# Antibody mutations at the surface of a Burkholderia helix-turn-helix regulator

The target is a helix-turn-helix transcriptional regulator from the Burkholderia cepacia complex, or possibly one domain of it.

Target sequence: MRTSVQSPPAKPAPLKLYRIAEVARMLGVCRATVYNLVRDDRLTLVKIGRRASGITAASVEALVTNRSVE

Starting antibody Fv: VH: EVQLVESGGGLVQPGGSLRLSCAASGFTISSYFMHWVRQAPGKGLEWVAYINSGRGRTDYADSVKGRFTISADTSKNTAYLQMNSLRAEDTAVYYCARAGEGLKYLPLGPLAYWGQGTLVTVSS VL: DIQMTQSPSSLSASVGDRVTITCRASQDILKLLAWYQQKPGKAPKLLIYSADKLQSGVPSRFSGSGSGTDFTLTISSLQPEDFATYYCQQYLITPWTFGQGTKVEIK

Predicted structure:
């Protein structure tokens, strides 16, 4: 019998992250606008250790693809 | 209906200047990223610059930085490309293009609408 | 800068053939890839955006796929009006870059 039923569920895949400055350049906006998008839950900011943080690539993709279909 | 009409192309000597215009109708240019894309004869496409006039943001390809300036006059609903210190390699058809709907949080493209282009020839 | 490399540079095919064109990005561009069609003397026309989404008014024989660095444009049944040059373009980050183009010729 395999032990697959003992595997932990929902193990996240490694995240691809962008720096705040990179996201600002991707969206053509200033850094303050990027932080406002995080505050408004349109982008996802995660911490990478003590003083580093990044924006998830998934949240960037979701933001831009949801707005480009008109 | 969205329309973009470029004008201002022509023959110019190296080191000279031209200003291209992109007259827009059917939408307000301050609500969209406006772009210039060029194509040398028989060659592929090269992005040149964008402007988001509503937020005062611009960016340029390295090949034109310091020589070209993109601008907009929202009262005339027109974008411009001021081209200075022209070189033979700037010879191309220059297209004006508009990014897709929804400028607030959208990327700079894709380019859904294009004008028919204006030819710039830089030659002695 | 992100380089975009298309393959092949040109191809010839018959009406009714299935045609595939590939585009490779030098870095991960997520799904922020567009495909354009350009006929001689005309401006480019957007076909596909977000790698796999069909632009309004584009025939359903066109489709796109891929994510990350490897992308494909497919024409399921080539028509005479599909004679054109096709370009891919990343729009993740400036400077925006285009592939060198693929010229499709109809026999």
């Amino acid at each position: 019998m395999r032990t697959s039923v003992q595997s932990p569920p929902a193990k996240p895949a490694p995240l691809k992250l962008y720096r705040i400055a990179e996201v600002a350049r991707m969206l053509g906006v200033c850094r303050a606008t990027v932080y406002n998008l995080v505050r408004d839950d349109r982008l996802t900011l995660v911490k990478i250790g003590r003083r580093a943080s990044g924006i998830t690539a998934a949240s960037v993709e979701a933001l831009v693809t949801n707005r480009s279909v008109e | 209906e969205v329309q973009l009409v470029e004008s201002g192309g022509g023959l110019v000597q190296p080191g000279g200047s031209l200003r291209l215009s992109c007259a827009a109708s059917g939408f307000t240019i301050s609500s969209y990223f406006m772009h210039w894309v060029r194509q040398a004869p028989g060659k592929g496409l090269e992005w040149v610059a964008y402007i988001n006039s509503g937020r005062g943001r611009t960016d340029y390809a390295d090949s034109v930085k310091g020589r070209f300036t993109i601008s907009a006059d929202t009262s005339k609903n027109t974008a411009y490309l001021q081209m200075n210190s022209l070189r033979a390699e700037d010879t191309a058809v220059y297209y004006c293009a508009r990014a897709g709907e929804g400028l607030k949080y959208l990327p700079l493209g894709p380019l859904a609408y294009w004008g028919q282009g204006t030819l710039v020839t830089v030659s002695s | 800068d992100i380089q975009m490399t298309q393959s092949p540079s040109s191809l010839s095919a018959s009406v009714g053939d299935r045609v595939t064109i590939t585009c490779r990005a030098s870095q991960d561009i997520l799904k922020l890839l567009a495909w354009y069609q350009q006929k001689p003397g005309k401006a480019p026309k957007l076909l596909i955006y977000s790698a796999d989404k069909l632009q309004s008014g584009v025939p359903s024989r066109f489709s796109g796929s891929g994510s990350g660095t490897d992308f494909t444009l497919t024409i399921s049944s080539l028509q005479p009006e599909d004679f054109a040059t096709y370009y891919c373009q990343q729009y993740l980050i400036t400077p925006w870059t285009f592939g060198q183009g693929t010229k499709v010729e109809i026999k």

H: and L: mark heavy- and light-chain residues, numbered sequentially along each chain; unprefixed residues belong to the target. The site spans a helix and loop from Arg25 to Val29, a helical face bearing Glu61, Leu63 and Val64, and the tail ending at Glu70. Every structure and binding outcome here is computed, not measured. Each mutant is compared with the parent sequence, the best design up to that point.

## 1. H:Arg57

Changing H:arginine 57 to lysine, in CDR-H2, leaves predicted binding about the same. Arginine packs against Val29 and hydrogen-bonds to its backbone. Lysine loses that bond but lies against both Gly28 and Val29, which may compensate. The parent sequence stays.

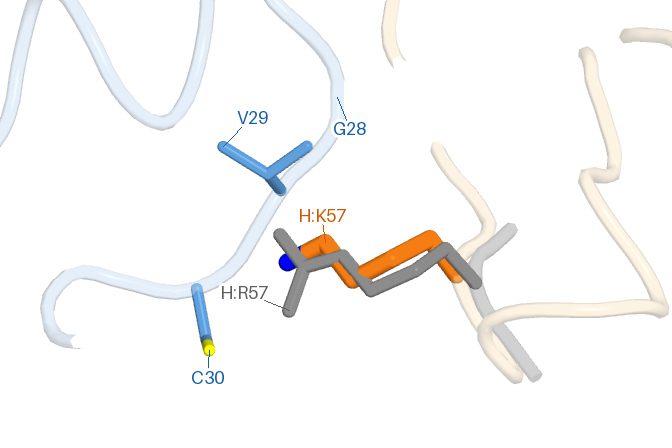
H:arginine 57 to lysine near Gly28, Val29 and Cys30, with the old side chain gray, the new one orange and target residues blue. Throughout, dashed lines are the polar contacts of just the one model drawn; the text counts only contacts that most of the models share.

## 2. H:Tyr50

H:tyrosine 50 to valine is predicted to weaken binding and is discarded. The tyrosine only grazes Gly28 and valine makes no lasting contact, although H:Leu106 gains Leu63. So little contact is lost that the ring may matter mainly in supporting neighboring loops.

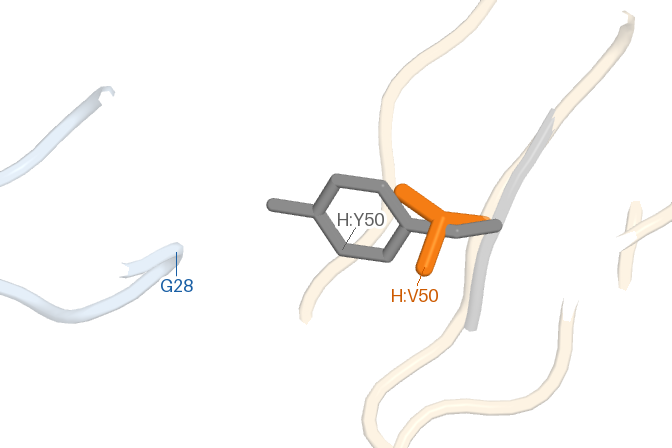
H:tyrosine 50 to valine near Gly28.

## 3. H:Glu101 and H:Pro107

Together, H:glutamate 101 to threonine and H:proline 107 to leucine are predicted to strengthen binding. In CDR-H3, glutamate rests against the like-charged Glu70, whereas threonine packs on Val69 and Glu70 and forms hydrogen bonds with Arg67 and Ser68. Position 107 moves from Val64 to Leu27, adding a backbone-to-backbone hydrogen bond that proline, lacking an amide hydrogen, cannot donate. H:Arg57 also engages Gly28. Either mutation could explain the gain, and both are carried forward.

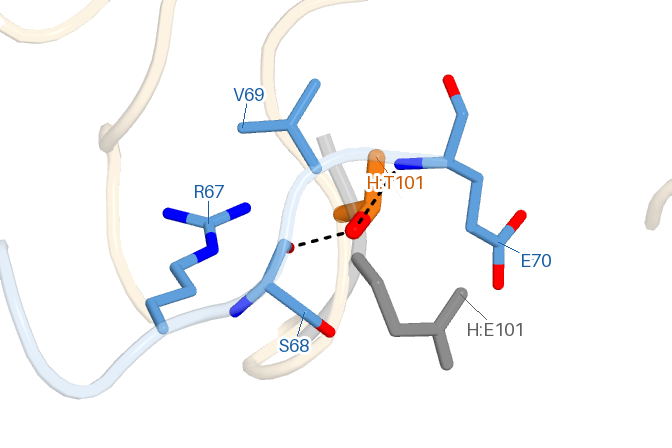
H:glutamate 101 to threonine beside Arg67, Ser68, Val69 and Glu70.

## 4. H:Phe33 and L:Leu30

The mutant with H:phenylalanine 33 to tyrosine and L:leucine 30 to proline ranks far lower and is rejected. It has no reliable modelled pose. In the parent sequence, the phenylalanine covers Gly28 and the leucine meets Ala57 and Glu61. An added hydroxyl or a constrained CDR-L1 backbone might each be responsible.

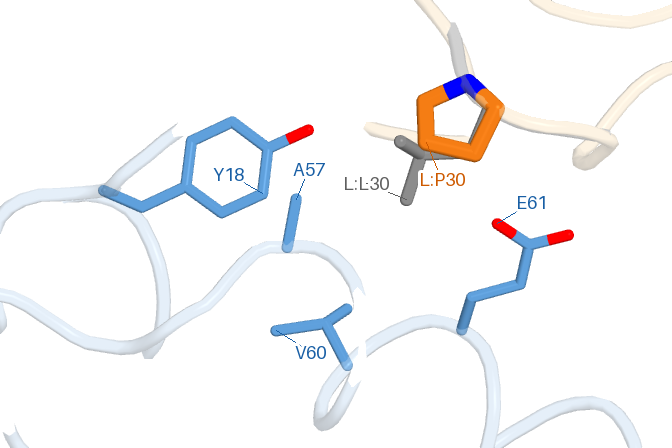
L:leucine 30 to proline, overlaid on the parent pose, near Tyr18, Ala57, Val60 and Glu61.

## 5. L:Thr94

L:threonine 94 to proline is predicted to stabilize the complex and joins the parent sequence. Both residues hydrogen-bond to Arg25 through their backbone, so proline may help by stiffening CDR-L3 in a suitable shape. Elsewhere, H:Leu103 gains packing on Leu63.

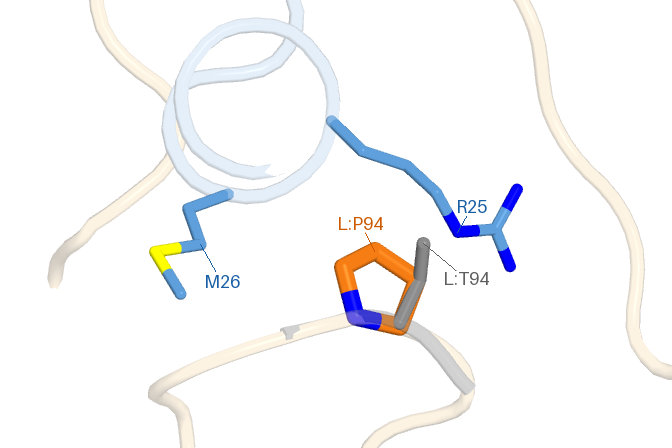
L:threonine 94 to proline beside Arg25 and Met26.

## 6. H:Asp59 and L:Gln55

Combining H:aspartate 59 to glutamate with L:glutamine 55 to phenylalanine barely alters predicted binding, and neither is kept. The longer acid reaches Arg25 for a new salt bridge, phenylalanine takes over glutamine's contact with Val69, and H:Tyr113 packs on Glu70. Solvent exposure may limit the value of the ion pair.

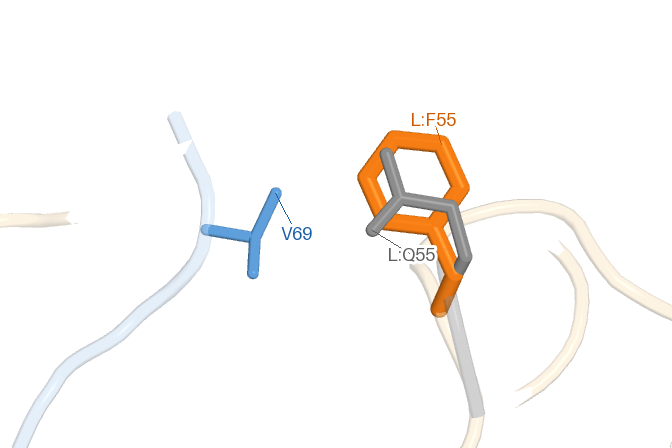
L:glutamine 55 to phenylalanine beside Val69.

## 7. H:Ala112

H:alanine 112 to leucine ranks level with the parent sequence, which stands. Leucine reaches Val69 and Glu70, where alanine has no stable contact, but this extra packing on the tail is not enough alone.

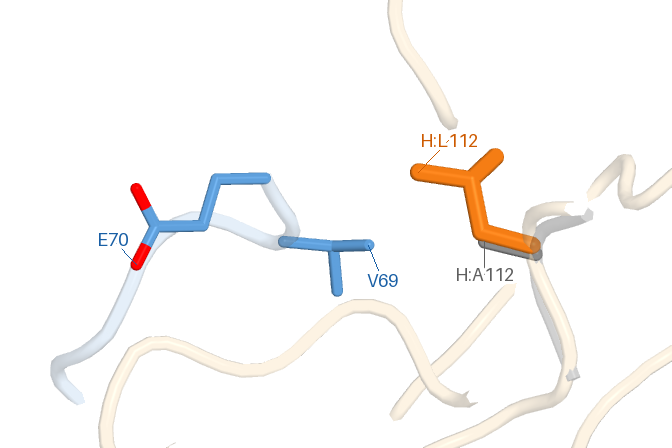
H:alanine 112 to leucine beside Val69 and Glu70.

## 8. H:Gly100, H:Leu108 and L:Leu92

H:glycine 100 to serine, H:leucine 108 to phenylalanine and L:leucine 92 to tryptophan are jointly predicted to diminish binding sharply, leaving no dependable pose. The glycine only brushes the tail, but H:Leu108 sits on Leu27 and Val64, and L:Leu92 on Met26. Aromatic rings may overcrowd this hydrophobic patch. None is retained.

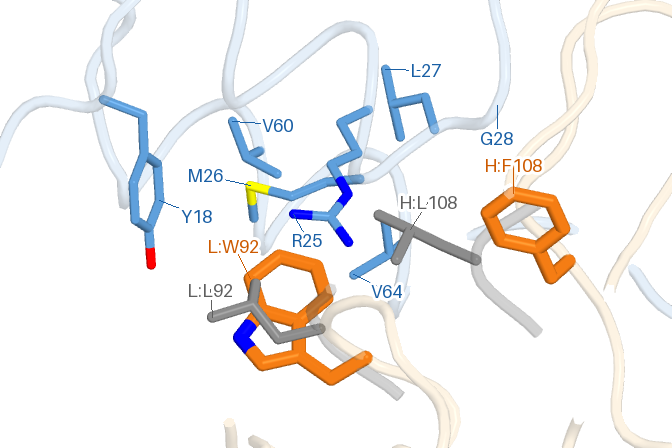
H:leucine 108 to phenylalanine and L:leucine 92 to tryptophan around Met26, Leu27, Val60 and Val64.

## 9. L:Ser50

Predicted binding is essentially unchanged by L:serine 50 to threonine, so it is set aside. The added methyl group gives this CDR-L2 position a contact with Thr65, while L:Leu30 loses Ala57, a possibly even exchange.

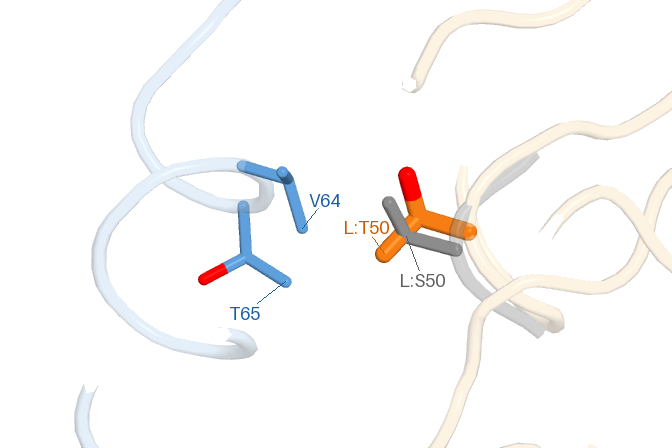
L:serine 50 to threonine near Val64 and Thr65.

## 10. H:Tyr32, L:Leu30 and L:Leu92

With H:tyrosine 32 to leucine, L:leucine 30 to asparagine and L:leucine 92 to glycine, the mutant underperforms severely in silico and is dropped. No trustworthy pose emerges. The tyrosine has no persistent target contact, but L:Leu30 covers Tyr18, Ala57 and Glu61, and L:Leu92 covers Met26. Losing both nonpolar side chains is a plausible, unisolated cause.

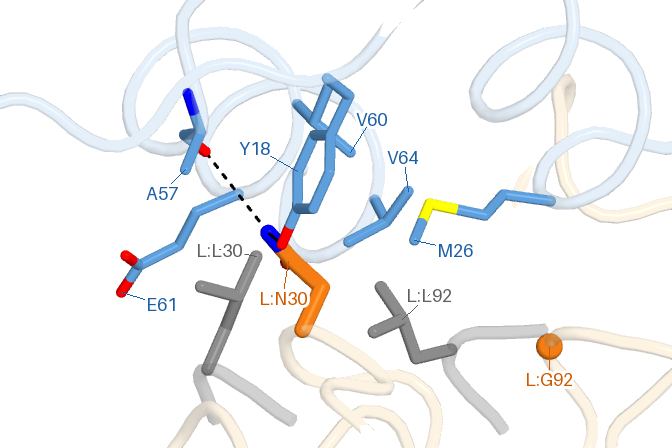
L:leucine 30 to asparagine and L:leucine 92 to glycine near Tyr18, Met26, Ala57 and Glu61.

## 11. H:Tyr32

Alone, H:tyrosine 32 to isoleucine is predicted to destabilize the complex, and tyrosine stays. Neither residue holds a target contact, yet H:Arg57 loses its packing and hydrogen bond at Gly28, while H:Leu106 gains Val64. The effect appears indirect, perhaps through the shape of CDR-H1, and may also contribute to the previous result.

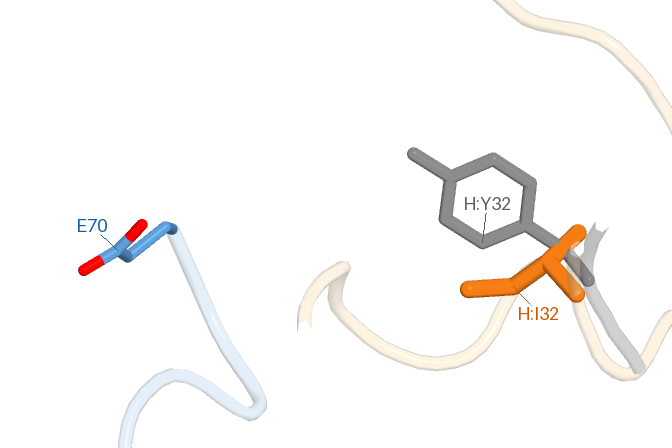
H:tyrosine 32 to isoleucine near Glu70.

## 12. H:Arg55, H:Gly100 and H:Tyr113

H:arginine 55 to isoleucine, H:glycine 100 to lysine and H:tyrosine 113 to phenylalanine together rank lower and are rejected. Position 55 trades a glancing contact with Thr33 for others at Gly28 to Cys30, and lysine finds no partner. Phenylalanine lacks the hydroxyl for tyrosine's bond to the Glu70 backbone. H:Asn52 replaces H:Arg57 in bonding to Gly28, but H:Leu107 loses its bond to Leu27 and H:Leu103 leaves Leu63, suggesting a disturbed CDR-H3.

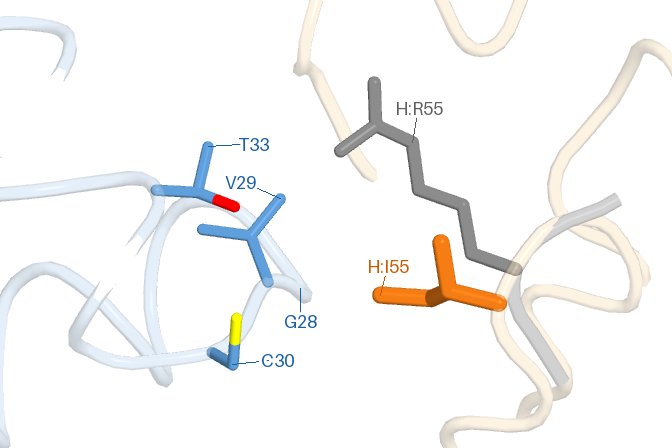
H:arginine 55 to isoleucine near Gly28, Val29, Cys30 and Thr33.

## 13. H:Leu106, H:Tyr113 and L:Tyr49

H:leucine 106 to valine, H:tyrosine 113 to proline and L:tyrosine 49 to valine are predicted to weaken binding greatly, and the parent sequence stands. Where leucine packs on Leu27 and Leu63, the shorter valine only skims Leu27 and Arg67. Proline forfeits the Glu70 bond, and framework position 49 loses its faint contact with Val69. These losses probably add up.

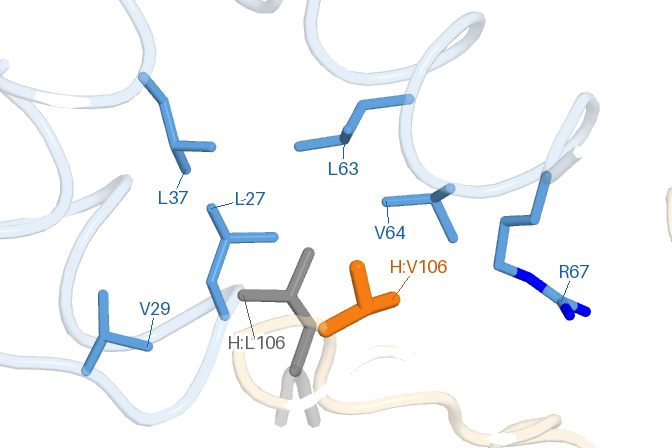
H:leucine 106 to valine among Leu27, Leu37, Leu63 and Arg67.

## 14. H:Ala112, L:Leu32 and L:Ser50

The combination of H:alanine 112 to leucine, L:leucine 32 to isoleucine and L:serine 50 to threonine is predicted to boost binding, and all three are adopted. H:Leu112 again reaches Val69 and Glu70, isoleucine preserves leucine's packing on Val64, and threonine lightly touches Val64. H:Arg57 slips off Gly28, but H:Arg98 bonds to the Glu70 backbone, and L:Tyr49 packs on Ser68 and bonds to the Val69 backbone. Two of these mutations are neutral singly, so the gain may come from isoleucine or from cooperation in securing the tail.

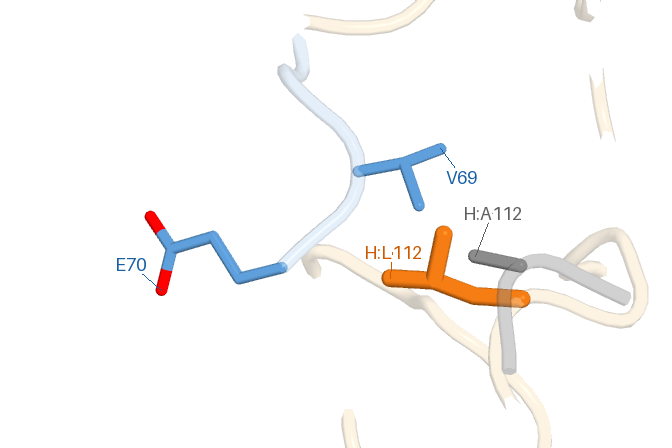
H:alanine 112 to leucine against Val69 and Glu70.

## 15. H:Gly100 and H:Leu108

H:glycine 100 to arginine with H:leucine 108 to threonine performs comparably in silico and is not kept. Arginine, like glycine, only grazes the tail, while threonine exchanges Leu27 and Val64 for Arg67. H:Arg98 loses Glu70 and H:Leu107 loses Met26 and Gly28, perhaps offset by new packing on Gly28, Thr33 and Val69. Position 100 evidently can accommodate a large residue.

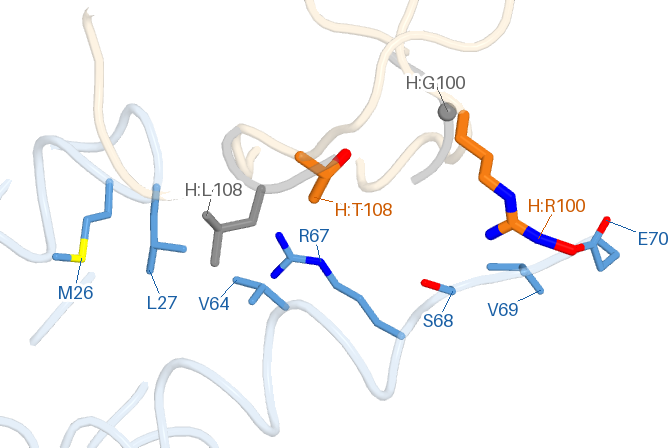
H:leucine 108 to threonine and H:glycine 100 to arginine near Leu27, Val64, Arg67, Val69 and Glu70.

## 16. H:Pro110 and L:Thr50

Pairing H:proline 110 to leucine with L:threonine 50 to glutamine is predicted to destabilize the complex markedly, so both are discarded. Local contacts change little: leucine still meets Val69, and glutamine brushes Val64 and Thr65. However, H:Leu107 loses Met26 and all its hold on Leu27, while H:Tyr105 moves onto Leu27 and Leu37. Removing proline may let CDR-H3 rearrange, though glutamine cannot be excluded.

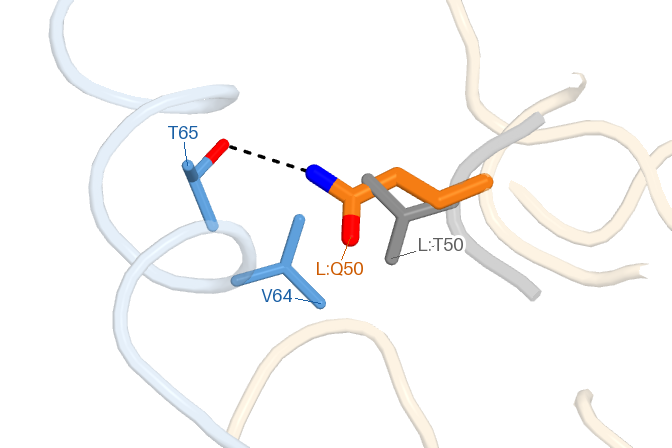
L:threonine 50 to glutamine near Val64 and Thr65.

## 17. L:Thr50

L:threonine 50 to leucine ranks about equally, and threonine remains. Leucine packs more fully on Val64 and H:Leu108 gains Met26. Those gains may be cancelled as H:Arg98 and L:Lys31 lose their bonds to Glu70 and Glu61, and L:Tyr49 leaves Ser68.

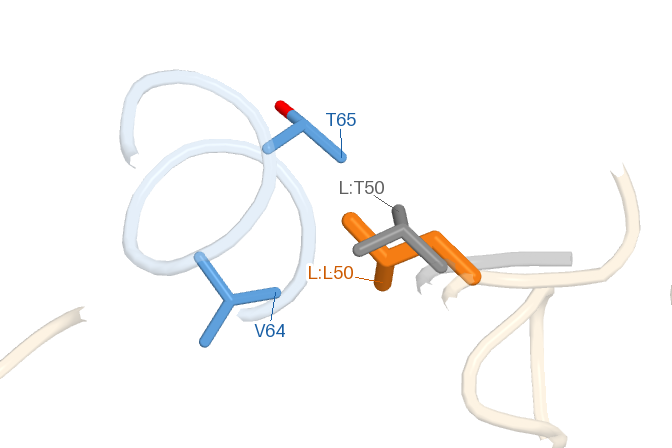
L:threonine 50 to leucine beside Val64 and Thr65.

## 18. H:Gly102 and H:Leu108

H:glycine 102 to serine plus H:leucine 108 to isoleucine has little predicted effect and is not carried forward. Serine stays at the fringe of Arg67 and Ser68, and isoleucine keeps Val64 but not Leu27. New packing on Gly28, Leu63 and Thr65 may balance L:Tyr49 losing Ser68 and its Val69 bond.

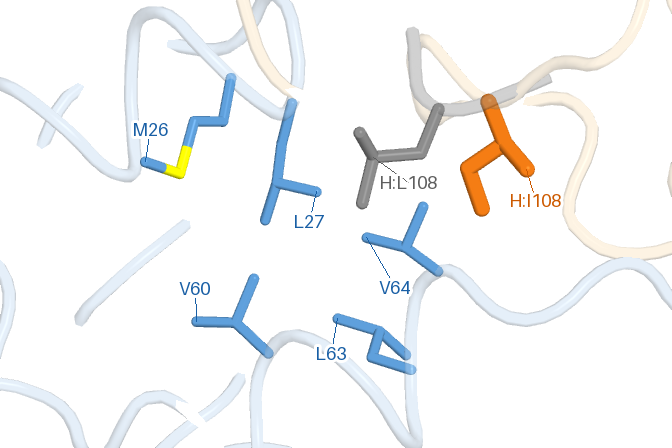
H:glycine 102 to serine is accompanied by the mutation drawn here, H:leucine 108 to isoleucine, near Met26, Leu27, Leu63 and Val64.

## The resulting design

Mutant 14 is the best overall, ranking far higher than the start with a confidently modelled interface. It carries H:Thr101, H:Leu107, H:Leu112, L:Ile32, L:Thr50 and L:Pro94.

Final sequence: VH: EVQLVESGGGLVQPGGSLRLSCAASGFTISSYFMHWVRQAPGKGLEWVAYINSGRGRTDYADSVKGRFTISADTSKNTAYLQMNSLRAEDTAVYYCARAGTGLKYLLLGPLLYWGQGTLVTVSS VL: DIQMTQSPSSLSASVGDRVTITCRASQDILKILAWYQQKPGKAPKLLIYTADKLQSGVPSRFSGSGSGTDFTLTISSLQPEDFATYYCQQYLIPPWTFGQGTKVEIK

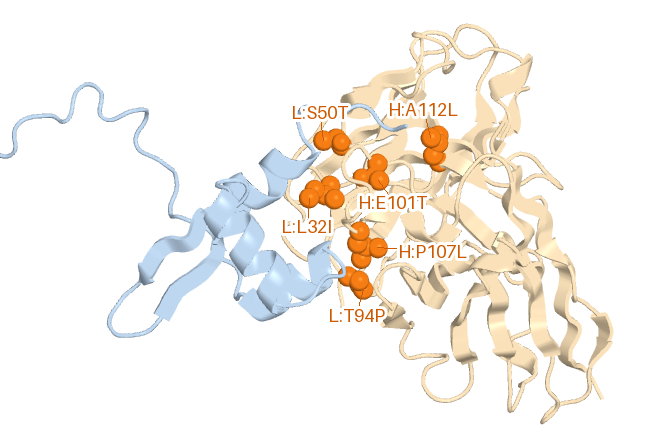
The final complex, with the target pale blue, the binder pale orange and side chains that differ from the start as orange spheres.

## What the target asks of a binder

The predictions favor medium-sized aliphatic side chains over Met26, Leu27, Leu63 and Val64, supplied by H:Leu103, H:Leu106, H:Leu107, H:Leu108, L:Ile32, L:Leu92 and L:Ile93. L:Leu30 extends this cover to Tyr18, Ala57 and Glu61, and H:Phe33 caps Gly28.

Favored hydrogen bonds mostly involve backbone: H:Leu107 with Leu27, L:Pro94 with Arg25 and L:Lys31 with Glu61. The tail appears best held by H:Pro110 and H:Leu112 packing on Val69, with H:Arg98, L:Tyr49 and L:Lys53 bonding to the backbone of Glu70, Val69 and Thr65 respectively.

The predictions argue against replacing H:Tyr32 or H:Tyr50 with branched aliphatic residues, despite their minimal target contact. More tentatively, since the evidence comes from combined mutations, they disfavor replacing L:Leu30, L:Leu92, H:Pro110 or H:Tyr113, or shortening H:Leu106. H:Arg57, H:Leu108 and L:Thr50 tolerate some substitution, and an added contact or salt bridge need not improve predicted binding.